# Tuning a minibinder against a Kitasatospora AMP-binding protein

The target is an AMP-binding protein from an unclassified Kitasatospora, possibly just one domain of it. Its site combines helices, strands and loops, with hydrophobic patches among charged side chains.

Target sequence: MRQRLPWPAADFDRRARRTPDAVALHDGEFMLTYRELATARDRLAVEIGRSRVPRGTLVGLRLGHGWLSVVGILGVRKHGCGYLPLDPRHPAARQHRLLRRAGVRHLLTESPDGLALEHLPTLSGRPVRAPVR

Starting binder, 92 residues: DDDDDDKNFGVTFNYFDEKDKEYKEMTIKLSKNITDKEVEESMKKIKKVSKKEQLRIIKILRYLLSLFKRSMSPAQKKLFALLKKLRDKILA

The binder's first strand pairs with the target's backbone at Glu29 and Met31. Its second helix crosses target Phe30, Trp67, Ala40 and Leu44, and its third meets the target loop around Asp113.

All structures, and all judgments of whether binding rises, falls or holds, are computed rather than measured. Each mutant is compared with the parent, the best design so far, and replaces it only where stated.

## 1. D6S/G10S

Binder Asp6, in the opening loop, forms a salt bridge with target Arg43, while Gly10, in the first strand, grazes target Leu32 and Glu36. The predicted interaction between the target and this mutant suffers. Ser6 finds no steady partner and Ser10 adds little contact. The lost charge pair is a plausible cause, though the swaps are not separated.

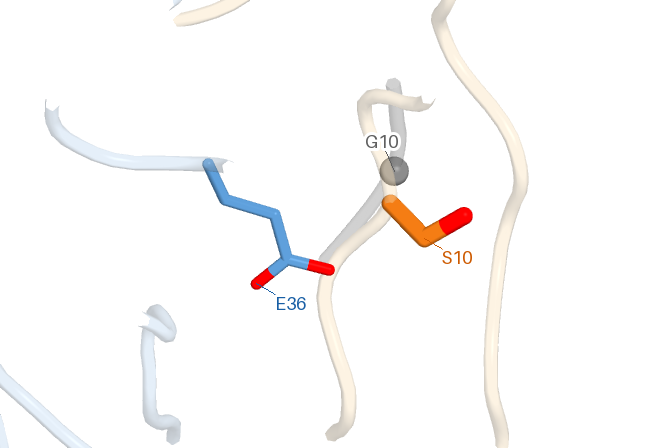
G10S beside target Glu36, with the old side chain gray, the new one orange and target residues blue, as in all close-ups. Each close-up shows one of several predicted models, with close polar atoms joined by dashes; the text follows the consensus of the predictions, so the two can differ.

## 2. E53D/L67W

In the binder's second helix, Glu53 lies near the like-charged target Glu29, and Leu67 rests on target Ala40 and Leu44. Together, these swaps sharply reduce predicted binding. The mutant cannot be placed reliably, so its contacts are unknown. Tryptophan may be too bulky for the leucine's seat.

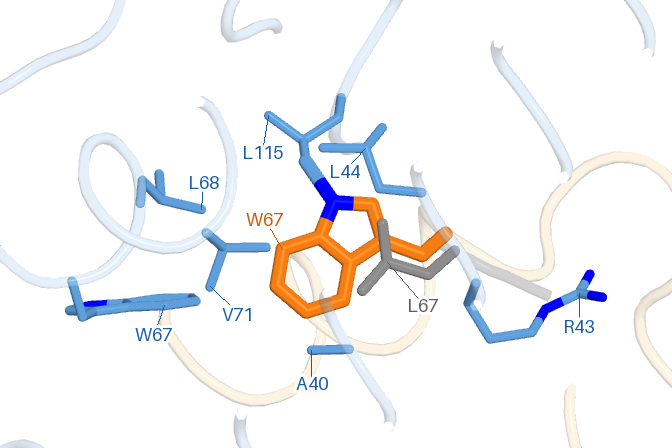
L67W with target Ala40, Arg43, Leu44 and Trp67.

## 3. L64R/S66W

Binder Leu64 packs against target Trp67, and Ser66, on the same helix, touches target Gly114 and hydrogen-bonds to the Leu115 backbone. The pair severely impairs modelled binding, leaving no trustworthy arrangement of the complex. Either a charge in a hydrophobic contact or a large ring against the target's backbone could be responsible.

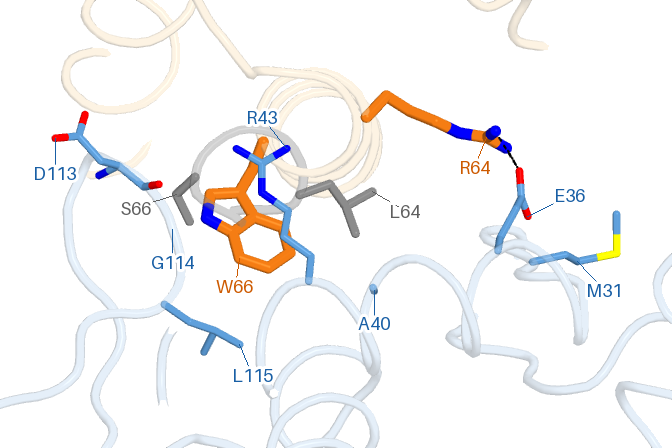
L64R/S66W with target residues including Arg43, Gly114 and Leu115.

## 4. F68M/R87L

Binder Phe68, in the second helix, lies against target Arg43, and Arg87, in the third, hydrogen-bonds to the backbone of target Pro112. Modelled with the target, this mutant is seemingly a weaker binder, and its placement is uncertain. It gives up both an aromatic face and a hydrogen-bond donor, and either loss might matter.

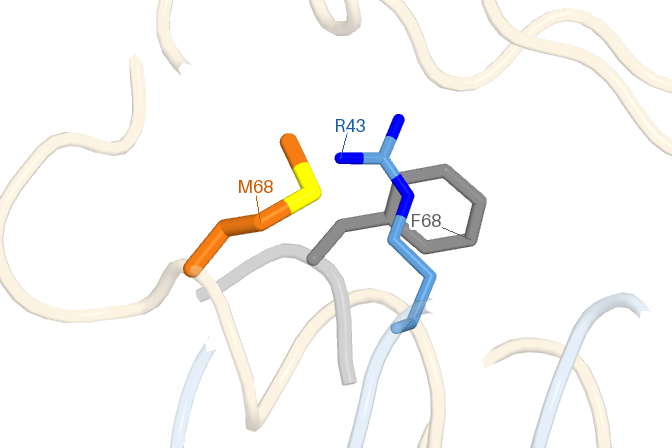
F68M beside target Arg43.

## 5. E25Q/S66I

Binder Glu25, in the second strand, only brushes target Met31, while Ser66 bonds to the target's Leu115 backbone. With both swaps in place, the binder is expected to hold the target more loosely. Gln25 remains peripheral, and Ile66 merely skims target Asp113, Gly114 and Leu115. Like tryptophan, isoleucine lacks serine's hydroxyl, suggesting that this spot suits a small polar residue.

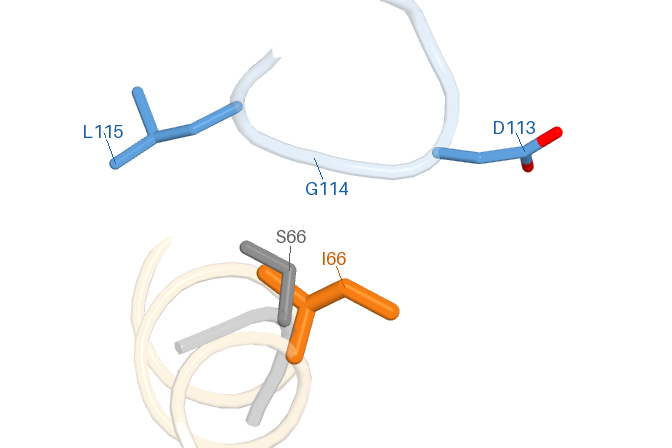
S66I with target Asp113, Gly114 and Leu115.

## 6. R62M/S71D

Binder Arg62, in the second helix, forms a salt bridge with target Asp113, and Ser71, in the following loop, hardly reaches target Arg43 and Arg50. The predicted interaction benefits, and this mutant becomes the parent.

Asp71 bridges to both arginines, apparently outweighing its proximity to target Glu47. Met62 packs on target Asp113, whose charge now pairs with binder Lys84 and Arg87. The new charge pairs may explain the gain, but neither swap can be credited alone.

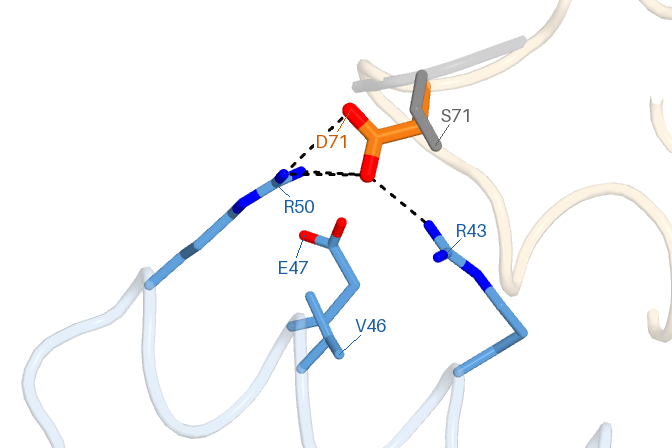
S71D with target Arg43, Glu47 and Arg50.

## 7. F13A

Binder Phe13, in the first strand, packs against target Phe30. In this binder, F13A reduces predicted binding. Alanine scarcely reaches target Glu29 or Phe30, so the likely cost is the loss of contact between the two aromatic rings.

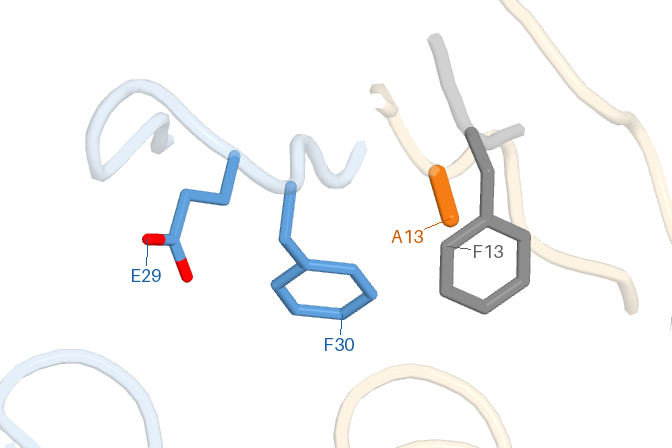
F13A with target Glu29 and Phe30.

## 8. I60F/F68W

In the second helix, binder Ile60 touches target Phe30 and Trp67, and Phe68 covers target Arg43. Enlarging both greatly impairs computed binding. The new rings keep the same partners, while binder Phe9 loses touch with target Ala40. Crowding is possible, but the contacts do not explain so large a drop.

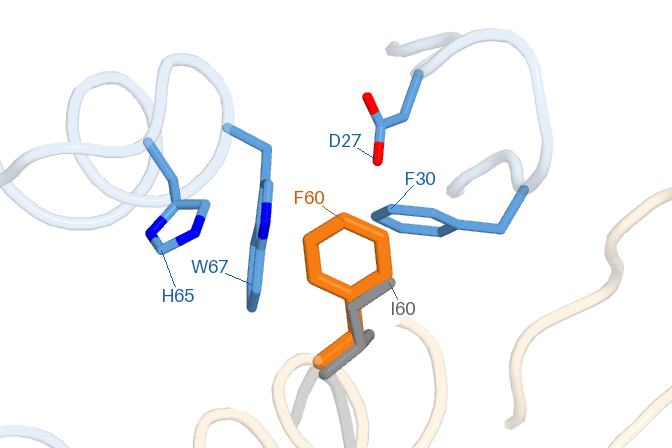
I60F with target Phe30, His65 and Trp67.

## 9. D5E

Binder Asp5, in the opening loop, hydrogen-bonds through its backbone to target Thr39 and sits near the like-charged Asp42. In the model, the D5E mutant seems no different as a binder. Glu5 stays near Asp42 and loses the hydrogen bond, which therefore appears to contribute little.

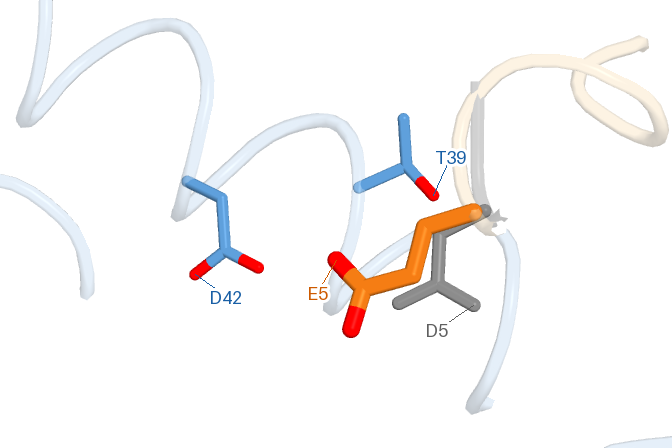
D5E with target Thr39 and Asp42.

## 10. F13L/K69E

Binder Phe13 rests on target Phe30. Lys69, in the loop after the second helix, packs on target Glu47 and hydrogen-bonds to the Leu115 backbone. Carrying these swaps, the binder is predicted to bind far more loosely. Leu13 still meets Phe30, but Glu69 all but loses both partners. A carboxylate cannot donate lysine's hydrogen bond and may be repelled by Glu47, although the missing ring could also contribute.

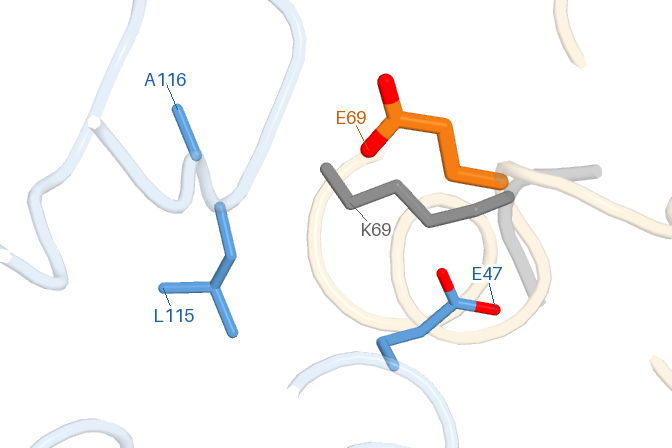
K69E with target Glu47, Leu115 and Ala116.

## 11. M62R/K69P

Binder Met62, which packs on target Asp113, reverts to arginine, while Lys69, which spans target Glu47 and Leu115, becomes proline. The modelled interaction suffers badly.

Arg62 regains its salt bridge, but Pro69 makes no lasting contact. Salt bridges from binder Asp71 to target Arg43 and from binder Lys84 to target Asp113 also disappear. Both mutants lacking Lys69 fare poorly, which points to its importance without isolating it.

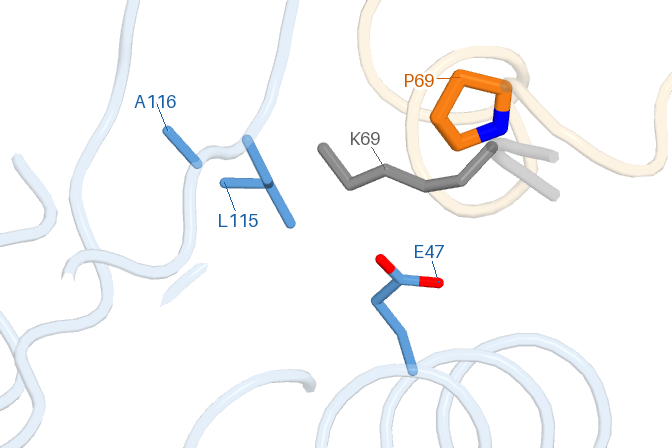
K69P with target Glu47, Leu115 and Ala116.

## 12. R87S

Binder Arg87 bonds to the target's Pro112 backbone and pairs with Asp113. R87S does not appreciably alter predicted binding. Serine loses both contacts, so they seem dispensable in this parent, perhaps because binder Lys84 also pairs with Asp113. This hints that F68M caused the drop in mutant 4, though that parent was different.

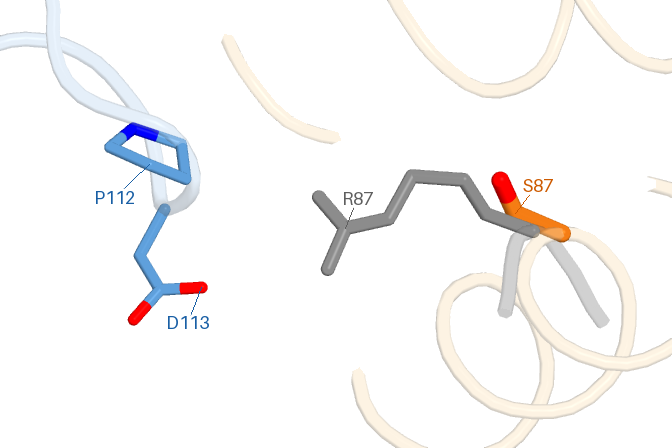
R87S with target Pro112 and Asp113.

## 13. V11R/F80L

Binder Val11, in the first strand, packs on target Phe30 and Leu32, and Phe80, in the third helix, leans on target Asp113. The combination strongly impairs predicted binding, and no dependable pose emerges. A long, charged arginine probably suits valine's hydrophobic patch poorly, but removing the Phe80 ring may matter too.

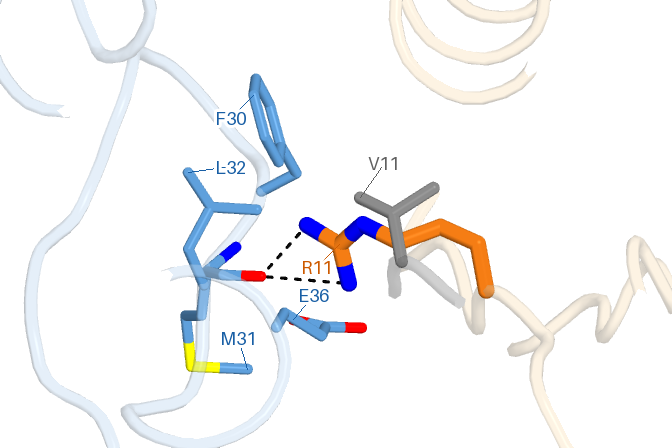
V11R with target Phe30, Met31, Leu32 and Glu36.

## 14. N14Q

Binder Asn14, in the first strand, shares a backbone hydrogen bond with target Glu29. In the modelled complex, N14Q appears to bind about as well as the parent. Gln14 keeps the bond, as expected for a contact that does not use the side chain.

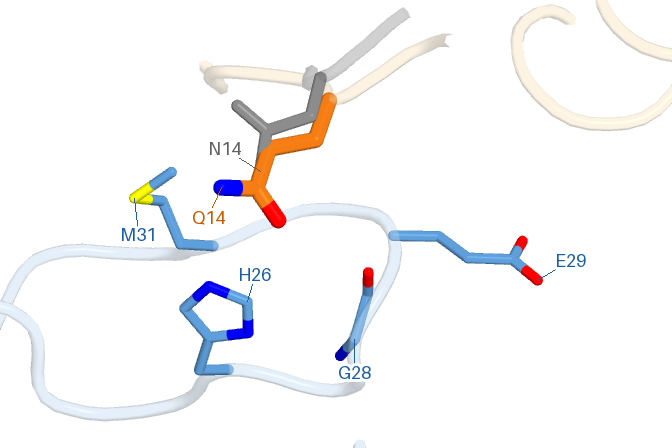
N14Q with target His26, Gly28, Glu29 and Met31.

## 15. Y63N/L67I

Binder Tyr63, in the second helix, covers target Trp67, Leu68, Glu110, Gly114 and Leu115, and hydrogen-bonds to Glu110. Binder Leu67 sits on target Ala40 and Leu44. With these swaps, the binder is expected to bind much as before.

Asn63 retains most of those neighbors and hydrogen-bonds to Glu110 and the Leu115 backbone. Ile67 keeps leucine's partners and adds target Arg43. The tyrosine ring seems unnecessary, unless the swaps offset each other.

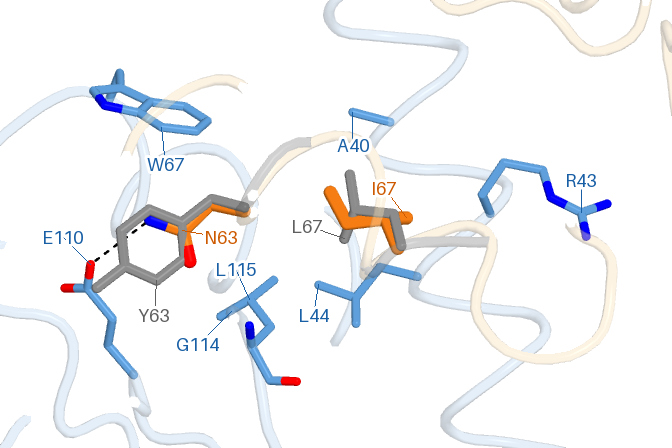
Y63N/L67I with target residues including Ala40, Leu44, Trp67 and Glu110.

## 16. Y63T

Here binder Tyr63, with its broad packing and its bond to target Glu110, is replaced alone. The computed interaction benefits, and Y63T joins the parent. Thr63 touches only target Trp67 and Leu68, so the contacts do not account for the gain. The rigid ring may have been an awkward fit.

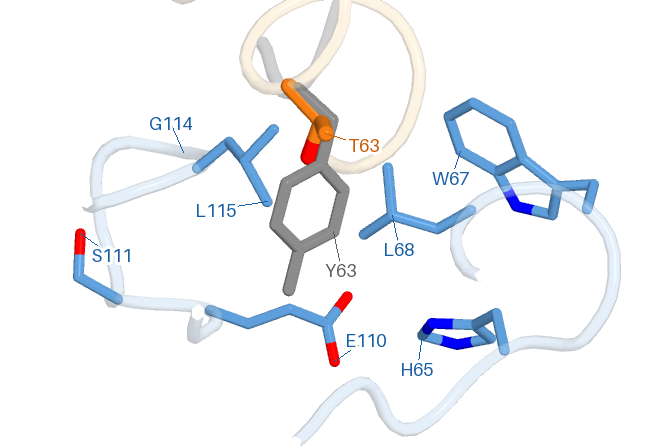
Y63T with target Trp67, Leu68, Glu110 and Gly114.

## 17. T63M

Binder Thr63 packs on target Trp67 and Leu68. T63M leaves predicted binding essentially unchanged, so threonine stays. Met63 keeps Trp67 and exchanges Leu68 for target Glu110 and Gly114. The position evidently need not be small, and a flexible chain may settle where a ring fits less well.

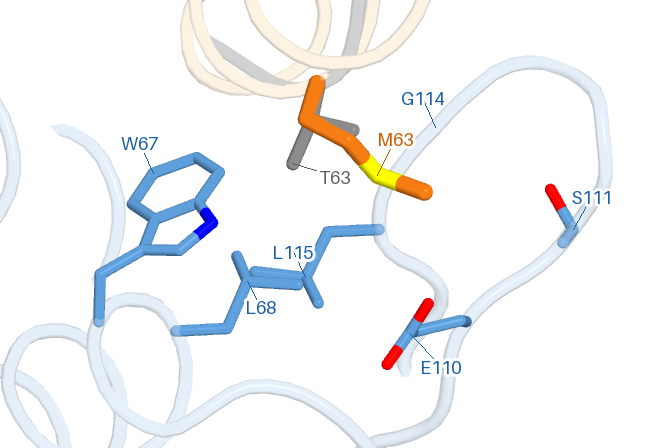
T63M with target Trp67, Leu68, Glu110 and Gly114.

## 18. R70S

Binder Arg70, in the loop after the second helix, began with a salt bridge to target Glu47, but in this parent it only grazes Glu47 and Arg50. R70S improves modelled binding and is kept.

Ser70 hydrogen-bonds to both residues and packs on Arg50. The backbones of binder Leu67 and Lys69 also gain bonds to target Arg43 and Glu47, respectively. Removing a long, positive side chain near Arg50 probably lets the loop settle against the target.

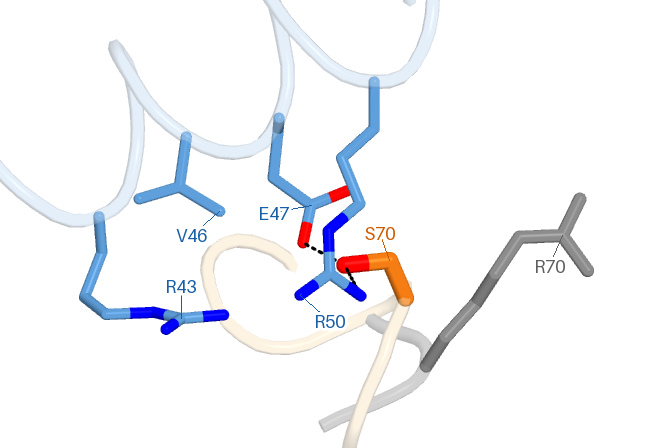
R70S with target Arg43, Val46, Glu47 and Arg50.

## The final design

The best design carries R62M/Y63T/R70S/S71D. It is predicted to bind far better than the starting binder, and its interface is modelled with confidence.

Final sequence: DDDDDDKNFGVTFNYFDEKDKEYKEMTIKLSKNITDKEVEESMKKIKKVSKKEQLRIIKILMTLLSLFKSDMSPAQKKLFALLKKLRDKILA

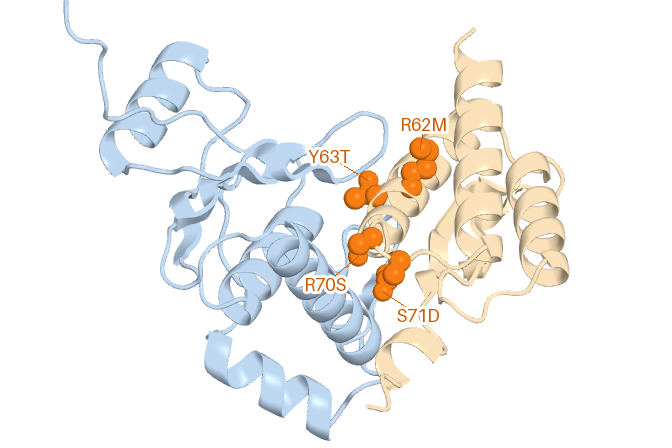
The final complex, with the target pale blue, the binder pale orange and side chains that differ from the start as orange spheres.

## What this target wants from a binder

The predictions favor a strand paired with target Glu29 and Met31 through the backbones of binder residues 12 and 14, with Val11 and Phe13 covering target Phe30. Alongside it, they favor medium-sized aliphatic side chains at binder positions 60, 64 and 67, facing target Phe30, Trp67, Ala40 and Leu44, and phenylalanine at 68 against target Arg43. Binder position 63 does better with threonine or methionine than with tyrosine.

Around these hydrophobic contacts, the models prefer closely fitting polar groups. Binder Ser66 and Lys69 bond to the target's Leu115 backbone, Ser70 bonds to target Glu47 and Arg50, and Asp71, which arrived with Met62, pairs with target Arg43 and Arg50. Binder positions 5, 14 and 87 tolerate at least some change.

The predictions argue against trimming binder Phe13 to alanine. More tentatively, since the evidence comes from paired swaps, they disfavor larger rings at binder positions 60, 66, 67 and 68, arginine at 11 or 64, and the loss of Asp6, Ser66 or Lys69.